A phenylalanine, set in a stretch of helix rich in serine, glycine and alanine, marked the site on the target, a PTS EIIA type-2 domain-containing protein from Lacticaseibacillus. All structures and binding outcomes described here were computed, not measured.

Target sequence: MMLTLLKKKNVVANIELDENSELEALKVIANRAATKLDVAEQELKSGFFASGAQDAIIIGDEAVILHATSSAIAHPEAVIMSFAAPVLWGDDNSRVDIAVAIVLPVDADDEYQNMLNNARVAISDHIEELDSLKGSNAGLKTLWKEINR

Starting minibinder, 75 residues: YKEESIRLFNETKDMVAYLKSQGVNSPRANRIYELTEEALEPTGEMLKNAGDDEALHISFIDTLTVALAIAKSLQ

Modelled complex:
């Protein structure tokens, strides 16, 4: 059972937000990622808000990539989430349907760059399919597999 | 690491306050203030209870270094 949890593809499809804003999405992203990874939500919340304030990486006006550091994690982990309705994100109010939340151990810059590159490639390779993939856990797991390689 | 995380926390908080006092209030600036302040709140709470936990303070330093750099970019 524990080995199965270590291989779990961390995805959450069709999240319904009380408000389709960047701030509400970031709060829920932090909560869901912390739950999936069993780490401190407050630490992720701080990191994801700081990542959001940075020039957020938005791909295809559809996906956002965020990162946060956790003191309780030994390896980089991605949590892929989709929203039931588009979230207005950033200075340009991009309409984001998918969040890739990258959670890193401390001092993991090289590991972050590798996972970030995988995320950019995975999203770009599937850009015409994202509307189909985002609607289910199975679709998000396709992205998850490519991001965690 | 504790001293550095506390220094960065205070410096980030002070930078936001300074920029607001200088009339920096574009839509981008206001979004950055809001996100930065939302990052600072839980970091401040965790700092009170972090003690000498090095990994936790390094995590704070990572977050606060980013936040401070972004706030400084508004100058």
């Amino acid at each position: 059972m524990m080995l199965t949890l270590l291989k779990k593809k961390n995805v959450v499809a069709n999240i319904e937000l009380d408000e389709n804003s960047e701030l509400e999405a970031l709060k829920v992203i932090a909560n869901r990622a912390a739950t999936k990874l069993d780490v401190a939500e407050q630490e992720l919340k701080s990191g994801f808000f700081a990542s959001g304030a940075q020039d957020a990486i938005i791909i295809g006006d559809e996906a956002v990539i965020l990162h946060a550091t956790s003191s309780a994690i030994a390896h980089p982990e991605a949590v892929i989430m989709s929203f039931a309705a588009p979230v207005l994100w950033g200075d340009d109010n991009s309409r984001v349907d998918i969040a890739v939340a990258i959670v890193l151990p401390v001092d993991a810059d090289d590991e972050y760059q590798n996972m970030l590159n995988n995320a950019r490639v995975a999203i770009s390779d599937h850009i015409e399919e994202l509307d189909s993939l985002k609607g289910s856990n199975a679709g998000l797991k396709t992205l998850w597999k490519e991001i965690n390689r | 690491y504790k001293e550095e995380s506390i220094r960065l926390f205070n410096e980030t908080k002070d930078m936001v306050a300074y920029l607001k006092s200088q009339g920096v209030n574009s839509p981008r600036a206001n979004r950055i203030y809001e996100l930065t302040e939302e990052a600072l709140e839980p970091t401040g709470e965790m700092l009170k209870n972090a003690g000498d936990d090095e990994a936790l303070h390094i995590s704070f330093i990572d977050t606060l270094t980013v936040a401070l750099a972004i706030a400084k970019s508004l100058q």

The binder's second helix lay across that phenylalanine, target Phe49, and nearby Ser46, while its third helix reached target Gln54, Thr69 and Val106. Each mutant was made from, and compared with, the best design so far, called the reference.

Of the two, the starting design and the Ile58→Lys mutant, the better predicted binder was the mutant, by far. Ile58, on the third helix, had rested against target Val106. Lysine kept that contact and added a salt bridge to target Asp107, probably suiting this spot because its hydrocarbon stem and charged tip could serve both neighbors. The mutant became the reference.

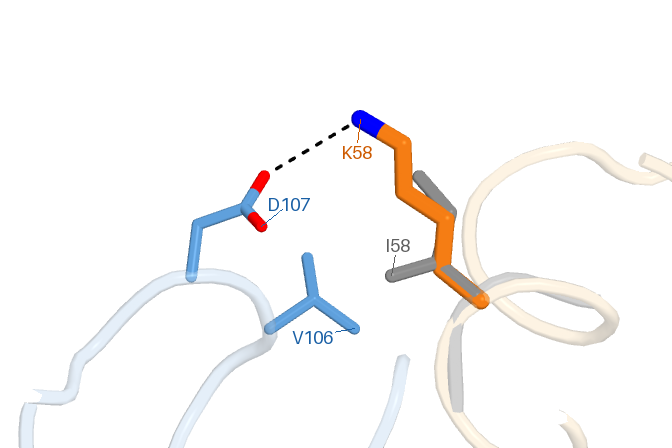
Ile58→Lys, with the old side chain in gray, the new one in orange, and target Val106 and Asp107 in blue. In every panel, a dashed line is a polar contact in that particular model; only those that persist from model to model count as bonds in the text.

Carrying Arg31→Met + Ile70→Val, the binder was predicted to interact far more weakly than the reference. Arg31, on the second helix, had formed salt bridges with target Glu22 and Asp91, hydrogen-bonded to the Gly52 backbone and leaned on Gly90. Uncharged methionine only grazed the two acids. On the third helix, valine retained isoleucine's contacts with target Ala53 and Gln54, so the lost arginine seemed the likelier cause. Neither mutation was kept.

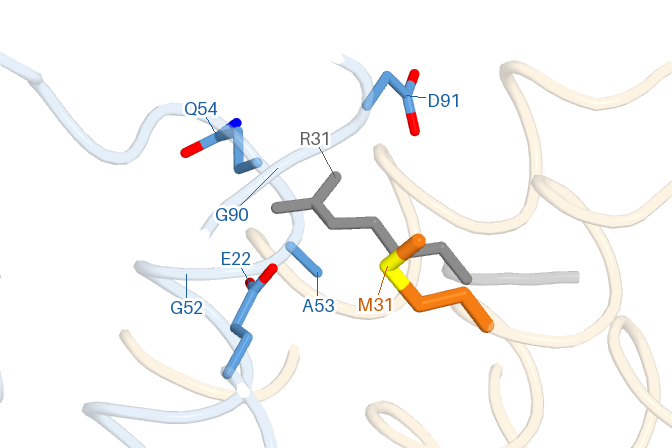
Arg31→Met in the double mutant, with target Glu22, Gly52, Ala53, Gln54, Gly90 and Asp91.

What Arg31→Met alone did to predicted binding was reduce it sharply. The methionine mutant could not be placed reliably on the target, so its contacts were unknown. This single change was enough for a large loss, presumably because nothing replaced arginine's pairing with target Glu22 and Asp91. Arg31 stayed.

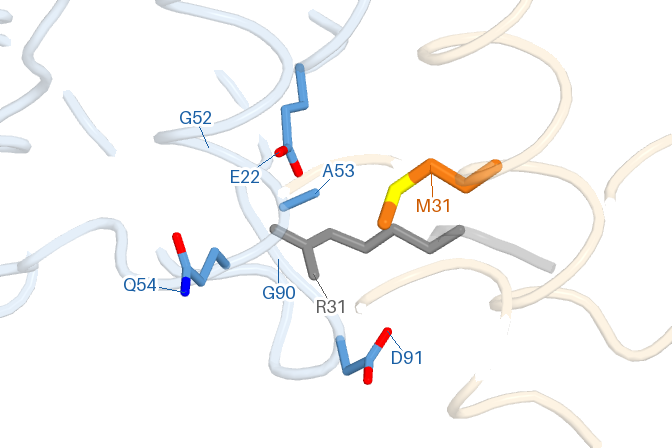
Arg31→Met alone, with target residues including Glu22, Gly52, Gly90 and Asp91.

Between the reference and Arg31→Tyr + Glu38→Asp, the reference was by far the better modelled binder. Tyrosine gave up arginine's salt bridges, lay against target Leu23, Leu26, Gly52 and Ala53, and hydrogen-bonded to the Phe49 backbone. Binder residue 38, on the same helix, left target Phe49 for a salt bridge with Lys27. The whole binder shifted, and its Arg28 lost target Asp91. The new contacts apparently could not replace the old charge pairs, though the two mutations were not separated. Both were dropped.

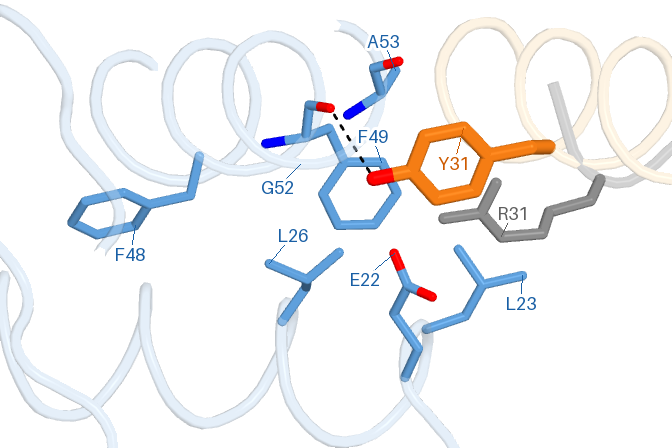
Arg31→Tyr, with the old binder laid onto the new pose, near target Glu22, Leu23, Leu26, Phe49, Gly52 and Ala53.

With Val66→Thr + Ile70→Gln, the binder formed a stronger computed interaction than the reference. Threonine, shaped much like valine, stayed against target Ala50 and Gln54. Glutamine still met target Ala53 and Gln54 and added a hydrogen bond to the Ala53 backbone. More polar side chains may have suited this end of the third helix, but neither mutation could be credited alone. Both entered the reference.

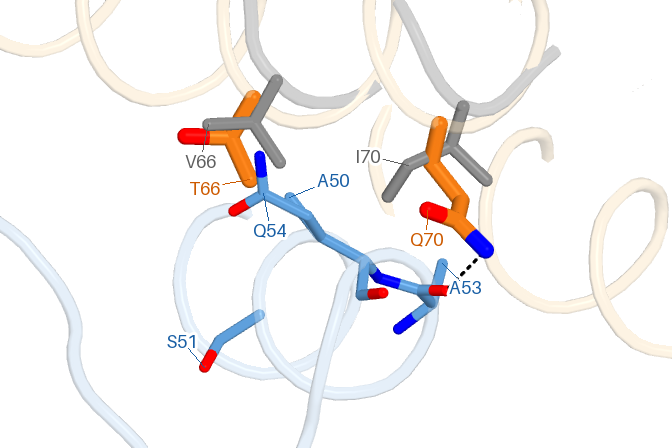
Val66→Thr + Ile70→Gln beside target Ala50, Ser51, Ala53 and Gln54.

The effect of Ile32→Met on predicted binding was to reduce it. Isoleucine, on the second helix, had hardly reached target Ala53, whereas methionine settled against it. Binder Ser59 also exchanged packing against target Thr69 for a hydrogen bond to its backbone. These contacts did not explain the loss, and Ile32 was retained.

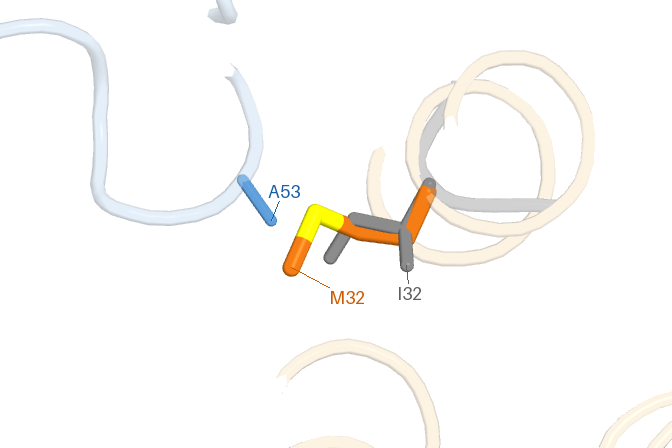
Ile32→Met next to target Ala53.

Of the reference and the Ala39→Trp mutant, neither was predicted to bind better. Alanine, on the second helix, had sat against target Ser46, Phe49 and Ala50. Tryptophan kept the first two but lost a hydrogen bond from its backbone to Ser46. Binder Glu38 gained salt bridges to target Lys27 and Lys45, while binder Arg28 and Arg31 lost theirs to Asp91. Gains and losses may have cancelled, and the reference stood.

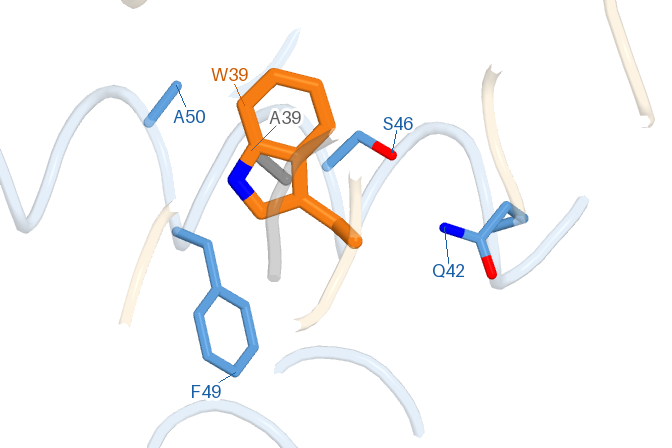
Ala39→Trp with target Gln42, Ser46, Phe49 and Ala50.

Carrying Gln70→Ala, the binder was expected to hold the target far more strongly than the reference did. Glutamine's hydrogen bond to the target Ala53 backbone disappeared, but alanine still touched Ala53 and Gln54, and its own backbone now hydrogen-bonded to Gln54. Binder Ala69 also came into contact with Gln54. The small side chain probably let the two helices sit closer. This mutant became the reference.

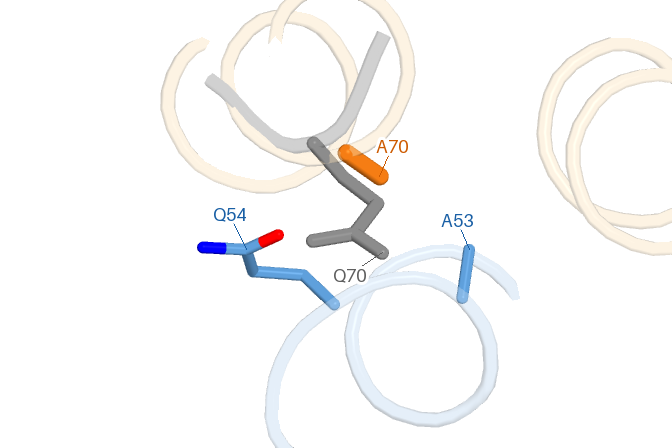
Gln70→Ala facing target Ala53 and Gln54.

What Ala55→Lys did to computed binding was essentially nothing. Alanine, on the third helix, had rested on target Ser71, while lysine only brushed Ser71 and Val106. Unlike binder Lys58, it found no acidic partner, which may be why the added charge brought no benefit. It was not adopted.

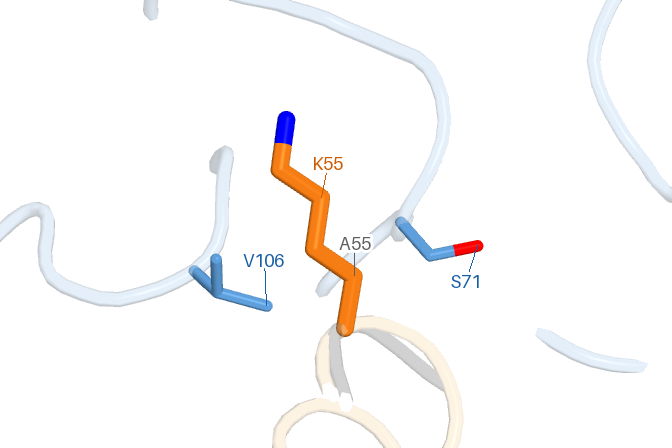
Ala55→Lys near target Ser71 and Val106.

Between Thr43→Ser and the reference, the predictions showed no better binder. Threonine, on the second helix, had hydrogen-bonded to target Ser46, which serine scarcely reached. Binder Ser59 again traded packing for a hydrogen bond to the target Thr69 backbone. The lost bond was evidently either dispensable or offset. Thr43 remained.

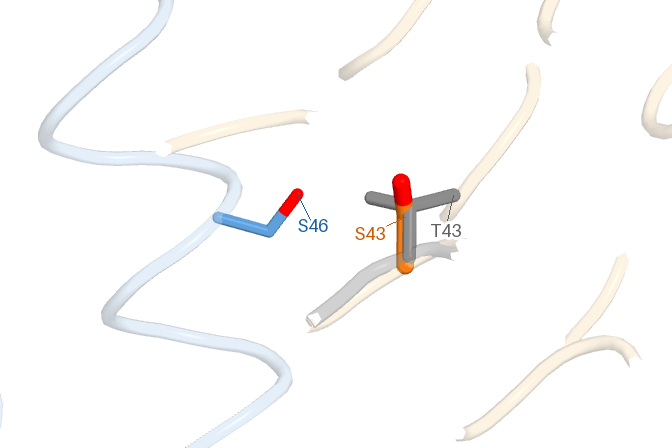
Thr43→Ser opposite target Ser46.

With Thr36→Ile + Ala70→Trp, the modelled interaction was far weaker than the reference's. Binder residue 36, on the second helix, only skimmed target Ala53 before and after. Tryptophan spread over target Ala53, Gln54 and Asp55, but the backbone hydrogen bond to Gln54 vanished, as did binder Ala69's contact there and Asp62's packing against target Thr69. The bulky ring plausibly wedged the helices apart, although Thr36→Ile could have contributed. Both mutations were discarded.

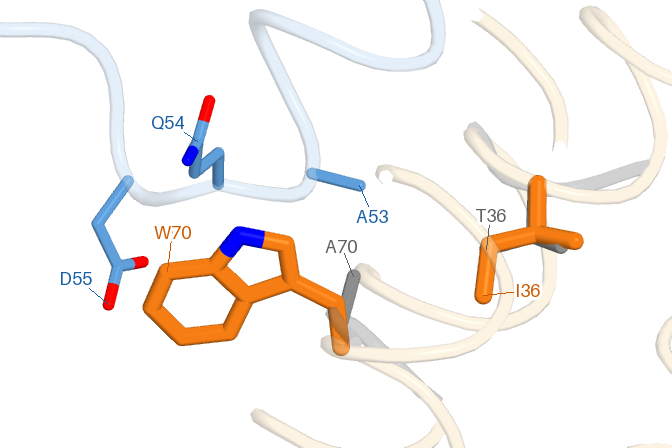
Thr36→Ile + Ala70→Trp with target Ala53, Gln54 and Asp55.

Ala39→Val did essentially nothing to predicted binding. Valine covered target Ser46, Phe49 and Ala50 as alanine had, and its backbone hydrogen-bonded to Ser46. Binder Glu38 gained a salt bridge to target Lys45, while some packing was lost elsewhere. As with tryptophan, the position seemed to tolerate bulk without rewarding it, and Ala39 stayed.

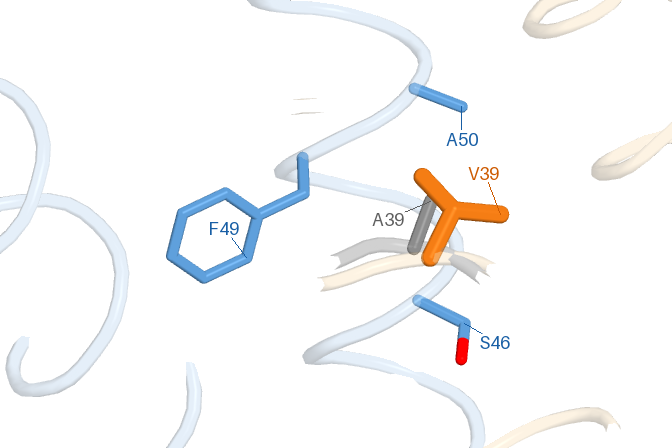
Ala39→Val against target Ser46, Phe49 and Ala50.

Of the reference and Glu34→Ile + Glu38→Leu, neither was the better computed binder. The two second-helix glutamates had touched target Leu23 and Phe49, respectively. Isoleucine kept Leu23, and leucine reached both. Hydrophobic side chains matched this patch chemically, but the glutamates' carbon stems may already have supplied the useful contact. The reference was unchanged.

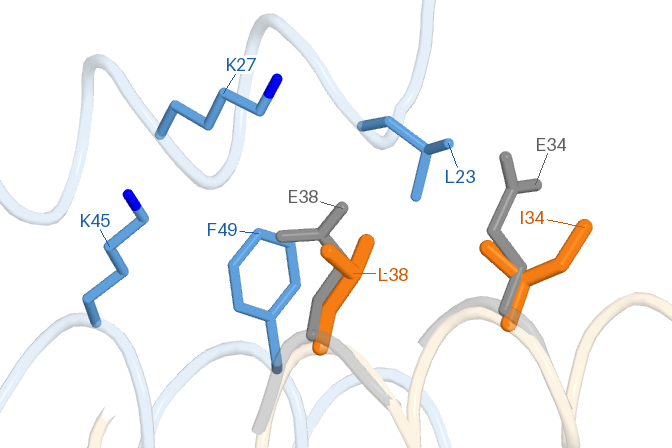
Glu34→Ile + Glu38→Leu with target Leu23, Lys27, Lys45 and Phe49.

Carrying Asp62→Asn, the binder matched the reference in predicted strength. Aspartate, on the third helix, had both packed against and hydrogen-bonded to target Thr69. Asparagine lost the packing, kept the bond and added another to the target Val106 backbone. A negative charge therefore appeared unnecessary here, but the mutation was not carried forward.

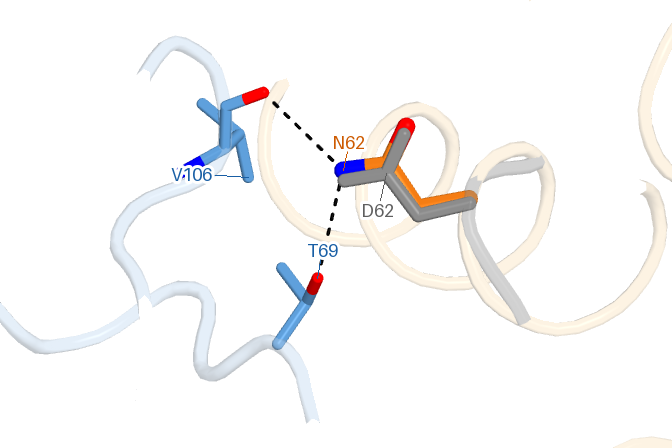
Asp62→Asn with target Thr69 and Val106.

What Ala39→Trp + Thr63→His did to modelled binding was next to nothing. Thr63, on the third helix, had lain against target Ser46 and Gly47. Histidine also reached Thr69 and hydrogen-bonded to Ser46 and the backbones of target Glu43, Gly47 and Thr69. Tryptophan left target Ala50 and bonded through its backbone to Gln42, while binder Thr43 lost its bond to Ser46. The cost of burying polar groups may have offset the new bonds. Neither mutation was kept.

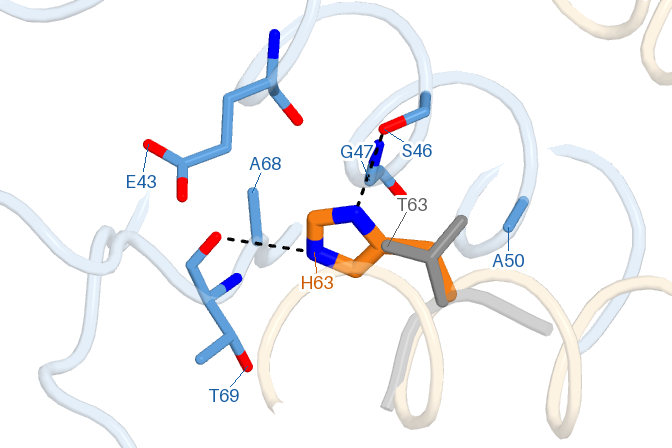
Thr63→His among target Glu43, Ser46, Gly47, Ala50, Ala68 and Thr69.

Between the reference and Glu38→Asn + Glu45→Trp, neither came out ahead in predicted binding. Asparagine preserved glutamate's contact with target Phe49. Further along the second helix, Glu45 had only grazed target Gln42, and tryptophan found no lasting contact, suggesting that this position lay outside the useful interface. The reference stood.

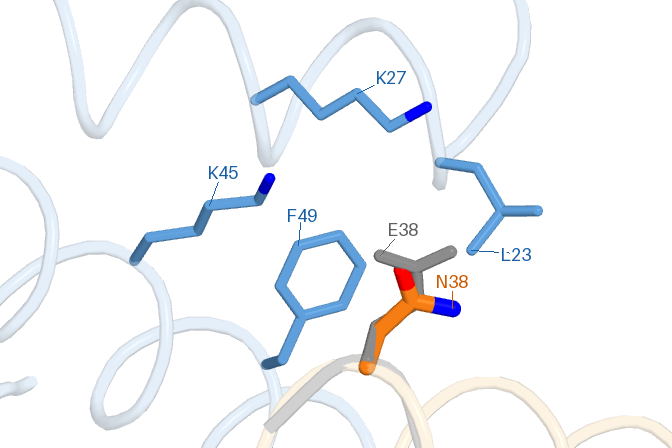
Glu38→Asn near target Leu23, Lys27, Lys45 and Phe49.

With Lys58→Arg, the binder's computed interaction was about as strong as the reference's. Arginine reproduced lysine's contact with target Val106 and its salt bridge to Asp107, so either long, positive side chain seemed to serve. Lys58 was retained.

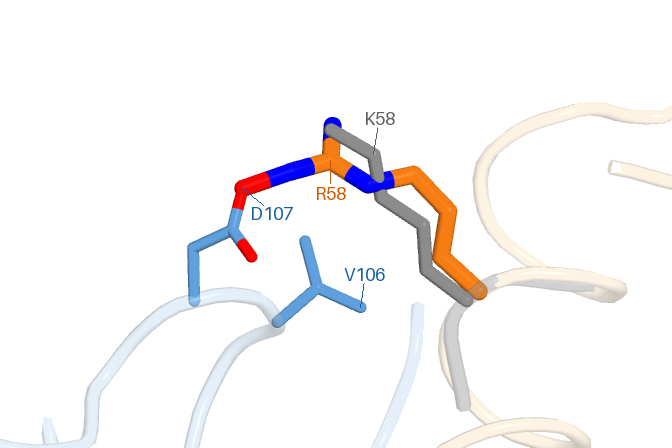
Lys58→Arg beside target Val106 and Asp107.

The best design overall differed from the start by Ile58→Lys + Val66→Thr + Ile70→Ala. It was predicted to bind far better than the start, and its interface was modelled with confidence.

Final sequence: YKEESIRLFNETKDMVAYLKSQGVNSPRANRIYELTEEALEPTGEMLKNAGDDEALHKSFIDTLTTALAAAKSLQ

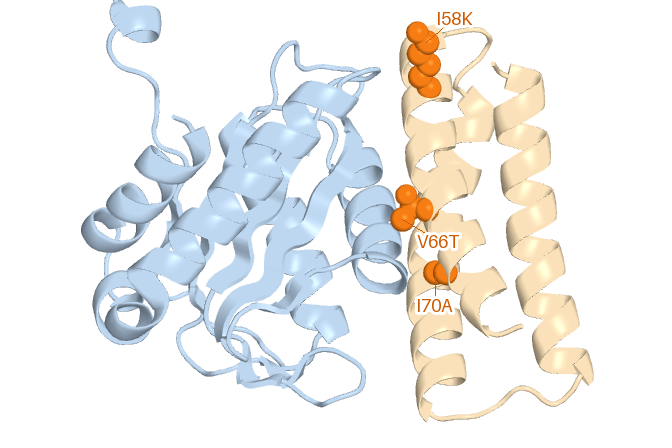
The final complex, with the target in pale blue, the binder in pale orange and side chains that differ from the start as orange spheres.

The predictions favored a binder that placed positive charges at two acidic spots and fitted closely along the target helix. Binder position 31 called for arginine, which paired with target Glu22 and Asp91, the latter shared with binder Arg28. Position 58 called for lysine or arginine, lying along target Val106 to reach Asp107. Position 70 did best as alanine, close against target Ala53 and Gln54. Nearby Thr66 belonged to the best design, though its own contribution was never isolated.

Around target Ser46, Phe49 and Thr69, the predictions were permissive. Binder Leu35 and Ser59 made contacts there but were never varied, while positions 34, 38, 39, 43, 62 and 63 accepted substitutions without gain, even when these added packing or hydrogen bonds. Extra charge at 55 or bulk at 45 brought no evident benefit. The predictions argued against replacing Arg31, against methionine at 32 and, less certainly because it came with another mutation, against a bulky ring at 70.